User: The target is a putative phage metallopeptidase domain-containing protein, and the binder is a nanobody.

Target: MKFESAEDIQKRMRFIVEKTGLGYINPRKIICYRSFETSTRARARIWAFPKIWQDALKVEPHYIIEVISEKFDRLNQSEKDRTLIHELLHIPKNFSGALLPHRTKGRAINSRVIDYLYARLER

Starting design: QVQLVESGGGLVRTGGSLRLSCAASGSTSNIYAWKWYRQAPGLQREWIATITPDGRTFYASSVEGRFTGSRENEETVYLYLNNLEPEDTAVYYCEVILGEDFEEYWGQGTQVTVSS

Computed backbone of the complex, before any changes:
């Protein structure tokens, strides 16, 4: 498995946050990576930054968004944007470094919210 | 480059209300967000509200329905604290994030004390 900085994803993520108005997210504190040769079925995933690590390294909360090259890069732009929006919605409003827990009913993050936010990109 | 001044804190009885203000000065041409935090003695700083320039607001569940954030103008926001309880006693901090570089600036804090 290999990782590299994803400047293209970094720029797109910043654009998404600005246009959707998710003002509790500071895009400077989100780091975007691309990975290769992974066994996951996911197109992307978001990584938490646990409080104990924040304290140990004396670093404020941050997140990593990882796009899995073999699955993400073949997507069209709309699907890429929706995937990035999905990952961003796991970030809690307090930007603590934790991730929002999955709903107990087993539903993924609400597709209506994703559609609403995606529509704001086209304005 | 940016200076923030919080004001409006003080001593108030349980059930009372206060209005906090956060005034930004300096290089404030493009503010991305204002955030309010509080820190009670011996506790970690707690995020309580975010206000965006387009008027959207986000609140922590601990204060939702009691606290209201609003934008006065391009450089000043208010936080209305209603139905205050002793556990709301804390130093309240304002944070500003600039839109061009997303740098974060903090005020000195204003003390809120709620007596029974």
């Amino acid at each position: 498995m290999k990782f590299e900085s994803a400047e293209d994803i970094q720029k797109r993520m910043r654009f998404i946050v600005e246009k959707t108005g998710l003002g509790y997210i500071n895009p400077r504190k989100i780091i975007c990576y691309r990975s290769f040769e992974t066994s996951t079925r996911a197109r992307a995933r978001i990584w938490a930054f646990p409080k104990i690590w924040q304290d140990a390294l004396k670093v404020e909360p941050h997140y990593i968004i990882e796009v899995i090259s073999e699955k993400f890069d073949r997507l069209n732009q709309s699907e890429k944007d929706r995937t990035l929006i999905h990952e961003l919605l796991h970030i809690p409003k307090n930007f603590s470094g934790a991730l929002l827990p999955h709903r107990t009913k087993g539903r993924a993050i609400n597709s209506r919210v994703i559609d609403y936010l995606y529509a704001r990109l086209e304005r | 480059q940016v200076q923030l001044v919080e004001s409006g804190g003080g001593l108030v009885r349980t059930g009372g209300s206060l209005r906090l203000s956060c005034a930004a000065s300096g290089s404030t041409s493009n503010i991305y967000a204002w955030k309010w935090y509080r820190q009670a003695p011996g506790l970690q700083r707690e995020w309580i509200a975010t206000i965006t320039p387009d008027g959207r607001t986000f609140y922590a569940s601990s204060v939702e329905g009691r606290f209201t954030g609003s934008r006065e103008n391009e450089e000043t926001v208010y936080l209305y604290l209603n139905n205050l309880e002793p556990e709301d006693t804390a130093v309240y901090y304002c944070e500003v994030i600039l839109g061009e570089d997303f740098e974060e600036y903090w005020g000195q804090g204003t003390q809120v004390t709620v007596s029974s």

How does the design sit?

Expert: With each chain numbered sequentially, it lies mainly along the target loop from G21 to K29. The binder's Y32 and K35 in CDR1 and R56 in CDR2 hydrogen-bond to that loop's backbone, while CDR3 covers its far end. Binder W47 and F58 rest on target K93. The structures and outcomes here are all computed predictions, not measurements. Each mutant is compared with the best design so far, the reference.

User: Claim: Y32->W with D54->N improves predicted binding. Agree or disagree?

Expert: Disagree; it is predicted to bind far worse. Y32 hydrogen-bonds to the backbone of target L22 and I25 and lies against G23 and P27, while D54 only grazes target R120. The mutant has no reliable pose. Tryptophan is bulkier and lacks the hydroxyl, a plausible cause, though neither swap is isolated.

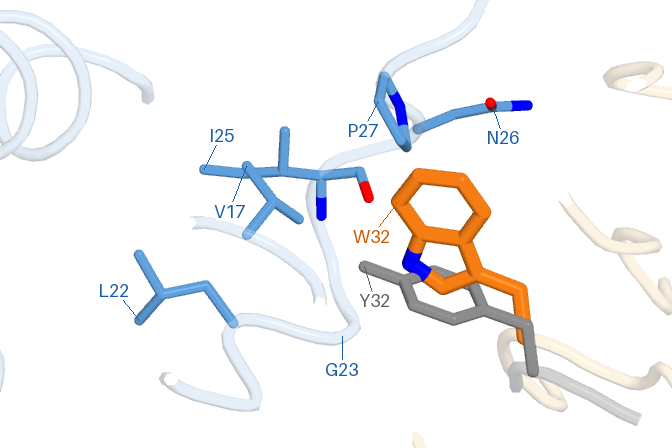
Y32->W overlaid on the reference pose near target L22 and I25, with the old side chain gray, the new orange and target residues blue. These views use one predicted model apiece and draw its polar contacts as dashes; the description keeps to bonds found in a majority of the models.

User: Consider F102->I with E103->V. Does that raise, lower or preserve binding?

Expert: It lowers predicted binding sharply. F102 nestles among target R14, E18, P27 and R28, and E103 forms a salt bridge with R28. The mutant cannot be placed confidently, perhaps because isoleucine cannot cover the ring's broad footprint.

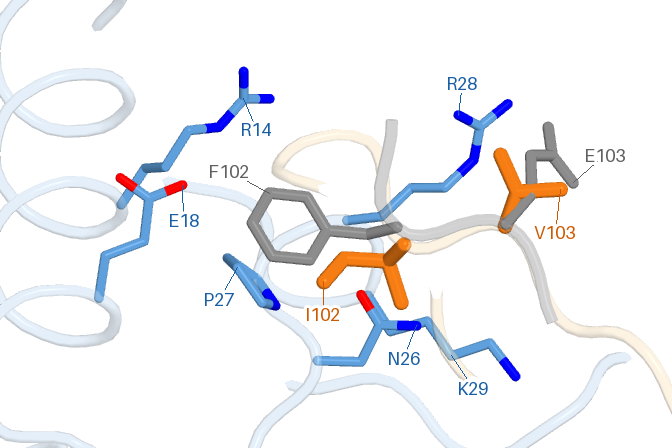
F102->I and E103->V overlaid on the reference pose near target P27 and R28.

User: How does the mutant with F58->E and E104->D compare?

Expert: Its modelled binding is much weaker, with no dependable pose. F58 leans on target Y24 and K93, while E104 hydrogen-bonds to target N26 and pairs with K29. Glutamate may sacrifice aromatic packing, and the shorter aspartate may fall short of its partners.

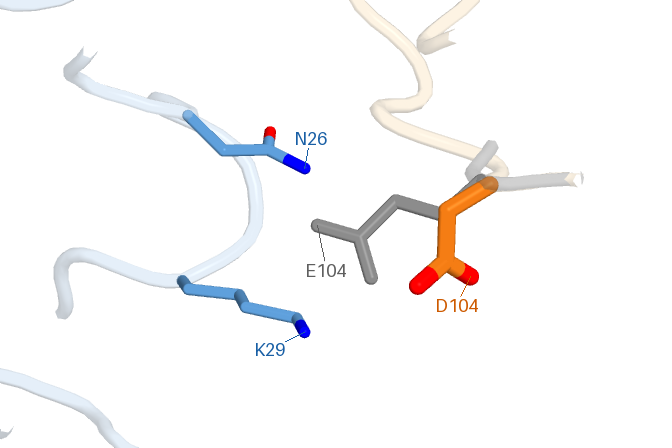
E104->D overlaid on the reference pose near target N26 and K29.

User: Does R56->V with I97->L weaken the interaction?

Expert: Yes, the predicted interaction weakens greatly. R56 bonds to the backbone of target T20 and G21 but sits near the similarly charged R120. I97, in CDR3, just brushes target N26. Without a trustworthy mutant pose, the cause stays open.

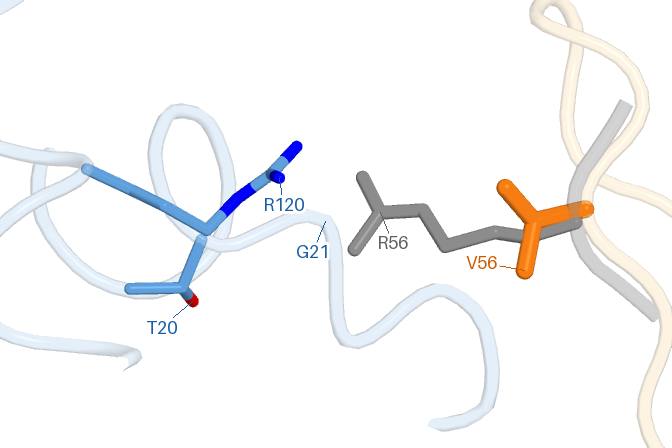
R56->V overlaid on the reference pose near target T20, G21 and R120.

User: Is complex formation favoured or disfavoured by Y32->I with G99->K?

Expert: Strongly disfavoured in the prediction, which finds no convincing pose. Isoleucine's side chain cannot make tyrosine's hydrogen bonds to the target backbone. Lysine adds bulk and restricts CDR3 where glycine skims target E18. Either could contribute.

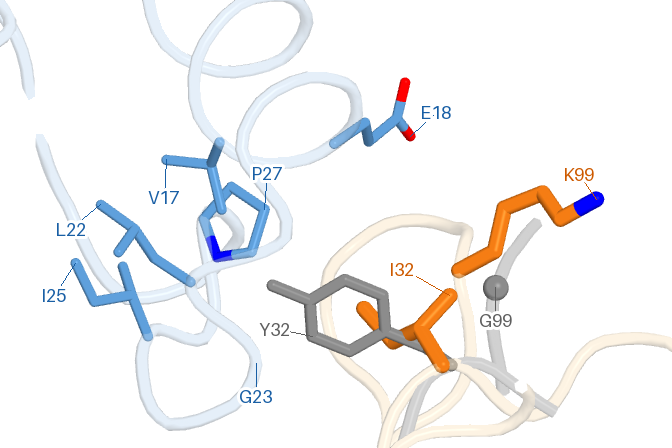
Y32->I and G99->K overlaid on the reference pose near target E18, L22 and I25.

User: Is R56->F with F58->H expected to enhance or reduce affinity?

Expert: It is expected to reduce it greatly, and the pose is uncertain. Phenylalanine replaces arginine beside target T20 and G21. Histidine offers target Y24 and K93 a smaller, more polar ring, which may pack less well.

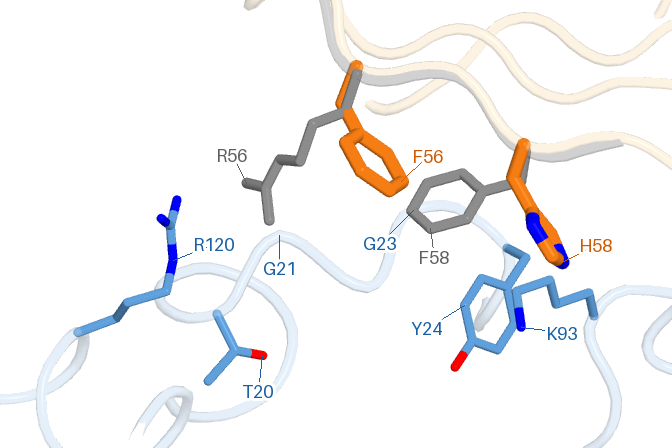
R56->F and F58->H overlaid on the reference pose near target G21, Y24 and K93.

User: Claim: R56->Q with F102->S makes a better binder. Agree or disagree?

Expert: Disagree; computed binding is far worse, with no credible placement. Glutamine could still donate hydrogen bonds near target G21, but serine probably leaves much of the space between target R14, E18, P27 and R28 empty.

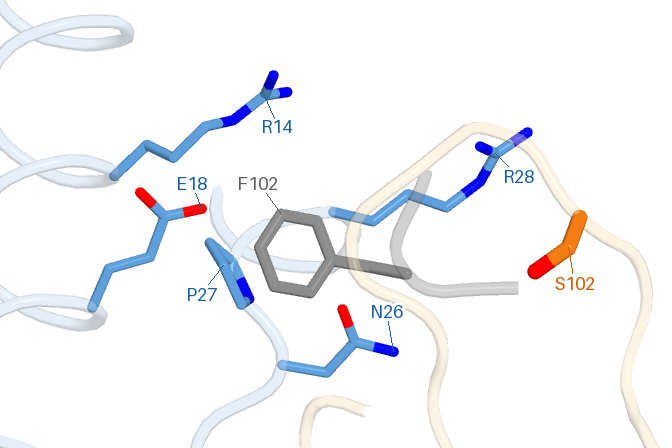
F102->S overlaid on the reference pose near target R14, E18, P27 and R28.

User: Consider G99->A with E103->R. Does that raise, lower or preserve binding?

Expert: It raises predicted binding, and both swaps enter the reference. A99, like glycine, only skims target E18. R103 gives up the salt bridge to target R28 and lies against that residue despite their like charges. Arginines can stack their flat ends, and alanine may steady CDR3, but this pair cannot separate those effects.

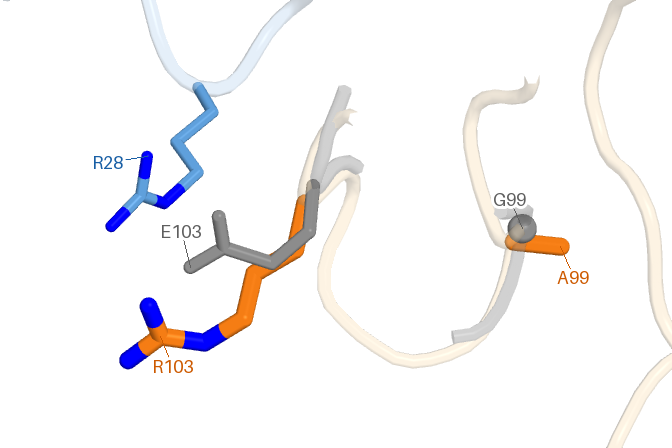
E103->R and G99->A, with target R28.

User: How does the mutant with I97->S and D101->A compare?

Expert: It is predicted to bind much more weakly and has no reliable pose. In the new reference, I97 rests against target N26 and D101 grazes R28. Shrinking them may remove packing or alter the shape of CDR3.

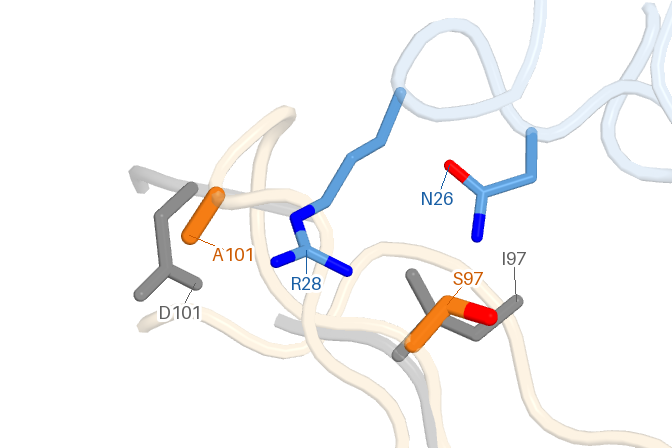
I97->S and D101->A overlaid on the reference pose near target N26 and R28.

User: Does Y32->R with F102->Y weaken the interaction?

Expert: Yes, severely in the prediction, leaving the pose unresolved. Y32 now lies across target V17, G23 and P27, a largely nonpolar patch that may suit arginine poorly. The other swap adds a hydroxyl near target E18, with an unknown share in the loss.

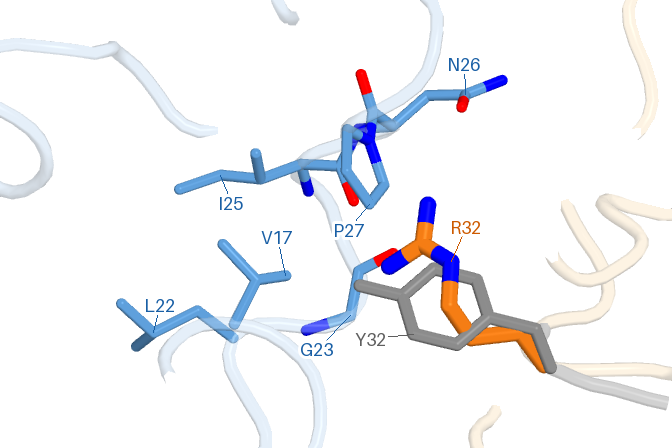
Y32->R overlaid on the reference pose near target V17, G23 and P27.

User: Is complex formation favoured or disfavoured by T52->H with F102->Y?

Expert: It is predicted to be strongly disfavoured. T52 scarcely reaches target G23, whereas H52 meets G21. Y102 keeps its contacts with target N26, P27 and R28, reaches R14 and hydrogen-bonds to E18. These contacts do not explain the loss; an extra hydrogen bond guarantees no gain.

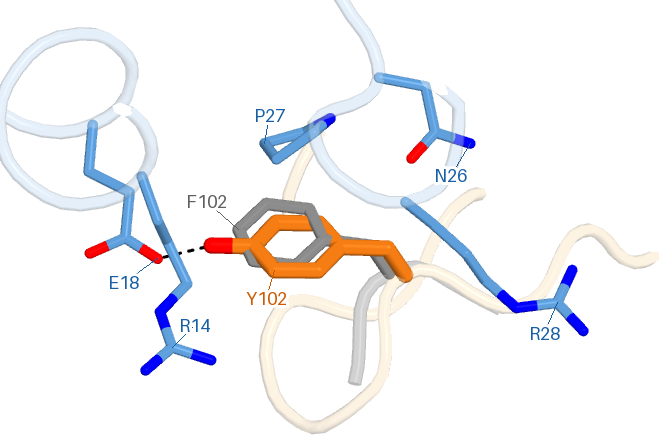
F102->Y among target R14, E18, P27 and R28.

User: Is R56->P with E104->D expected to enhance or reduce affinity?

Expert: A large reduction is expected, with no dependable pose. Proline cannot make arginine's bonds to target T20 and G21. Aspartate keeps the charge but has less reach toward target N26 and K29. Its appearance in another poor mutant suggests that length matters at 104.

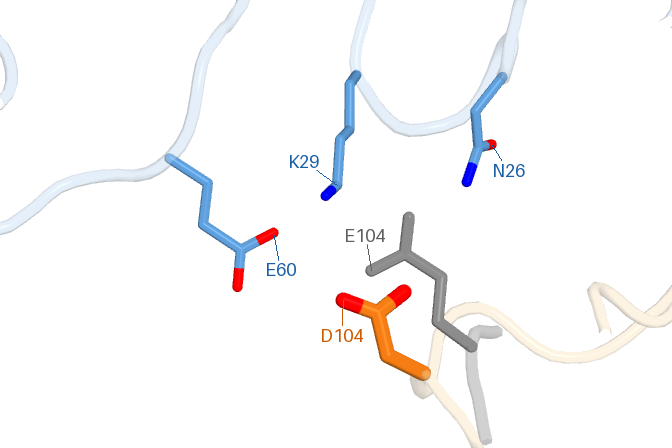
E104->D overlaid on the reference pose near target N26, K29 and E60.

User: Claim: A33->S with R56->P makes a better binder. Agree or disagree?

Expert: Agree; it is predicted to bind better, and both swaps join the reference. Where A33 only brushes target G23, S33 presses against it and hydrogen-bonds to its backbone. P56 loses the bonds to target T20 and G21 but removes a positive charge near R120. Binder T50 gains packing against target Y24, and binder T52 against G21 and G23, suggesting a closer fit. Proline is tolerated here, which casts more suspicion on E104->D.

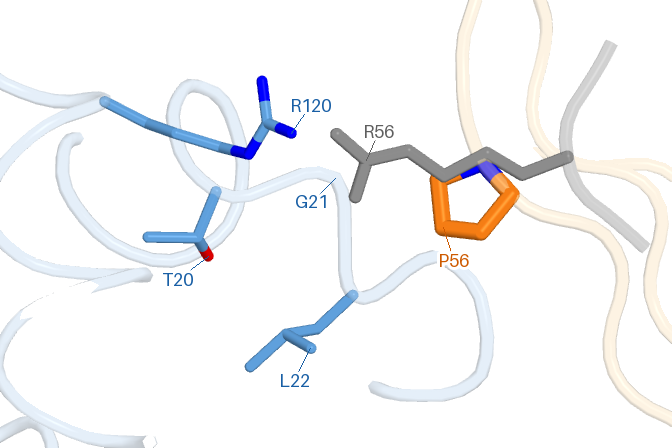
R56->P beside target T20, G21 and R120.

User: Consider T50->Y with I97->V. Does that raise, lower or preserve binding?

Expert: It lowers modelled binding greatly. Y50 keeps threonine's contacts with target G23 and Y24 and adds a bond to the G23 backbone, and binder Q44 gains one to target D55. However, V97 hardly reaches target N26, S33 loses its hydrogen bond, and Y32 and T52 come away from target P27 and G21 respectively. The larger ring may be wedging its neighbours off the loop.

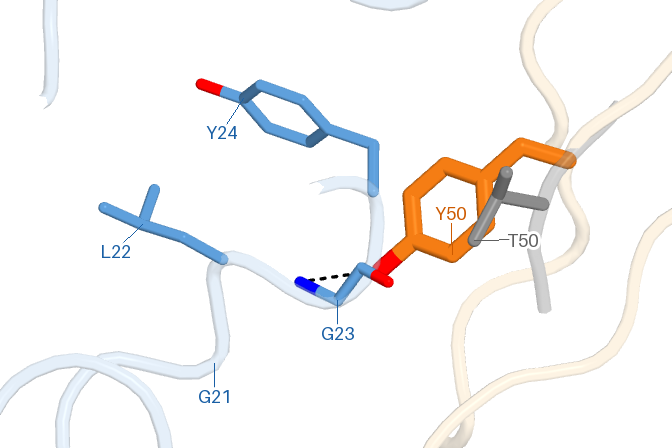
T50->Y beside target G23 and Y24.

User: How does the mutant with F58->M and R103->E compare?

Expert: Its predicted binding is much weaker. M58 still meets target Y24 and K93, and E103 restores the salt bridge to R28. Yet the pose shifts, parting Y32 from target P27 and T52 from target G21. The charge pair apparently fails to offset the altered fit, which either swap could cause.

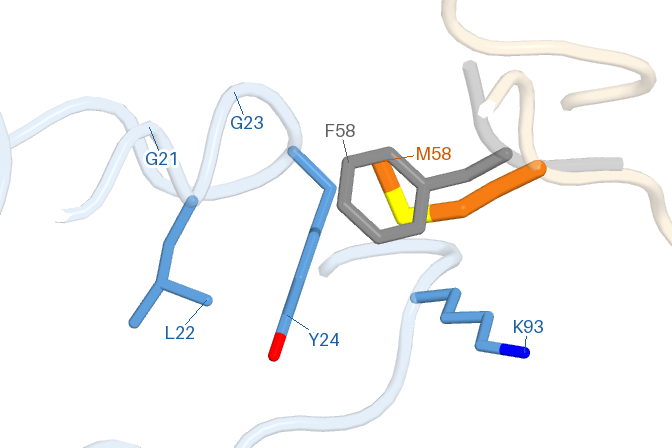
F58->M beside target Y24 and K93.

User: Does F58->T with I97->E weaken the interaction?

Expert: Yes, the computed interaction is far weaker, with no convincing pose. Threonine offers target Y24 and K93 much less surface than phenylalanine, and glutamate may bury a charge where I97 meets target N26.

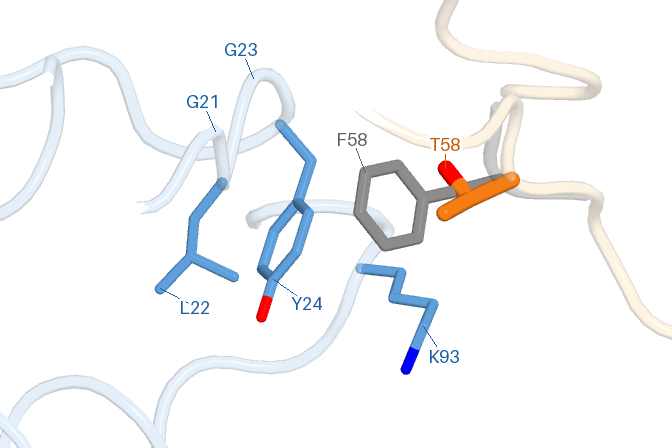
F58->T overlaid on the reference pose near target Y24 and K93.

User: Is complex formation favoured or disfavoured by D101->M with F102->H?

Expert: Heavily disfavoured in the prediction, and the placement is uncertain. D101 has a backbone hydrogen bond with target R28, which methionine could in principle keep. Histidine may be too small or polar to replace F102 against target P27 and its neighbours.

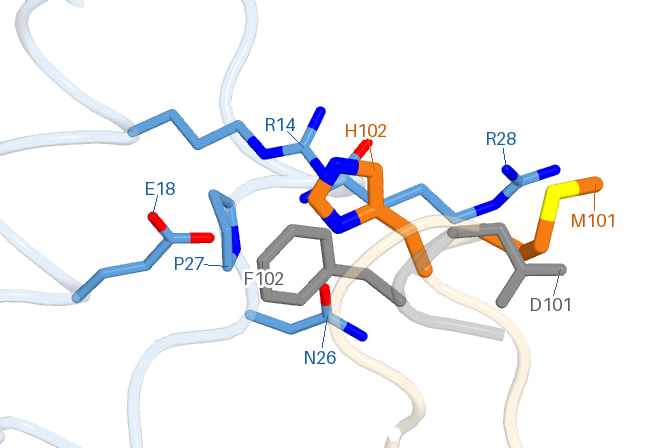
F102->H and D101->M overlaid on the reference pose near target P27 and R28.

User: Is Y32->I with I97->A expected to enhance or reduce affinity?

Expert: It is expected to reduce it steeply, and no trustworthy pose emerges. The swaps remove the hydroxyl facing target L22 and I25 and most of the side chain facing N26, probably loosening both CDR1 and CDR3.

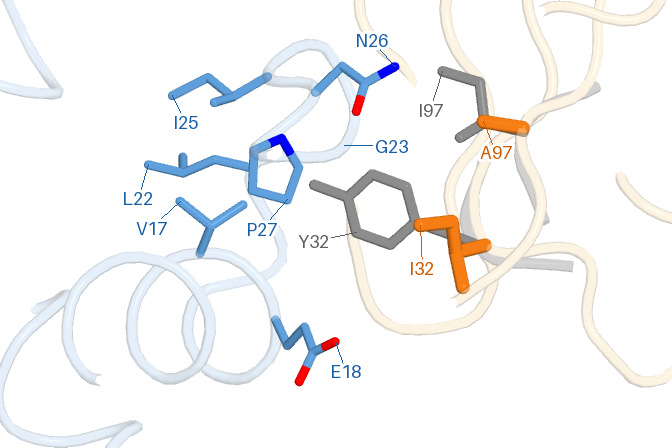
Y32->I and I97->A overlaid on the reference pose near target L22, I25 and N26.

User: Claim: F58->I with F102->L makes a better binder. Agree or disagree?

Expert: Disagree; it is predicted to bind far worse, without a reliable pose. Both positions stay hydrophobic but lose their rings, one against target Y24 and K93, the other against P27 and R28. Hydrophobicity alone seems insufficient for at least one of them.

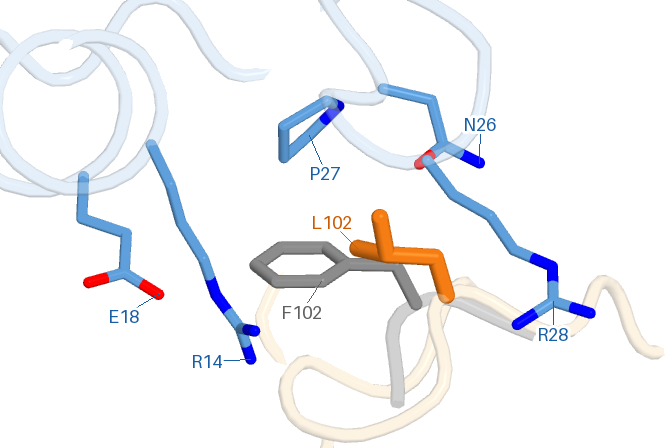
F102->L overlaid on the reference pose near target R14, E18, P27 and R28.

User: Which design comes out best overall?

Expert: The one carrying A33->S, R56->P, G99->A and E103->R. It is predicted to bind far better than the start, with a confidently modelled interface.

Final design: QVQLVESGGGLVRTGGSLRLSCAASGSTSNIYSWKWYRQAPGLQREWIATITPDGPTFYASSVEGRFTGSRENEETVYLYLNNLEPEDTAVYYCEVILAEDFREYWGQGTQVTVSS

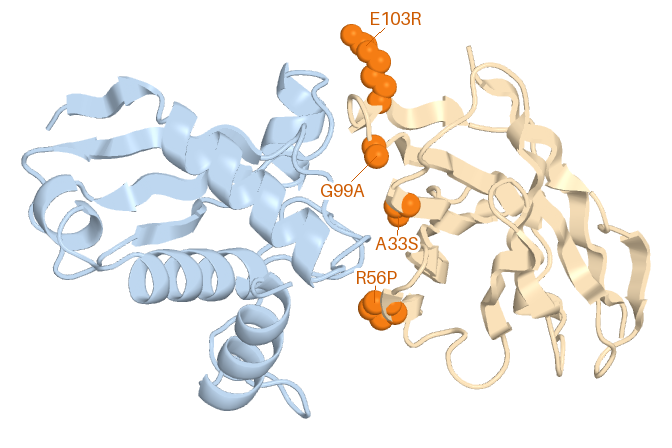
The final complex, with the target pale blue, the binder pale orange and side chains that differ from the start as orange spheres.

User: What does this target want from a binder?

Expert: The predictions favour a close fit to the exposed backbone of the target's G21 to K29 loop. On the binder, that means hydrogen-bond donors at Y32, S33 and K35, with compact T50 and T52 alongside. They favour aromatic packing from W47 and F58 around target K93 and from F102 beside target P27. Binder I97 supplies nonpolar bulk against target N26, and E104 supplies an acid long enough to reach N26 and K29. A99, P56 and R103 suit the best design, so neither the original hydrogen bonds at 56 nor the salt bridge at 103 appears essential.

The predictions argue against replacing Y32, F58, I97 or F102, shortening E104, or enlarging T50 or T52, even when a new contact appears. Because every swap comes paired with another, these preferences for individual positions remain inferences.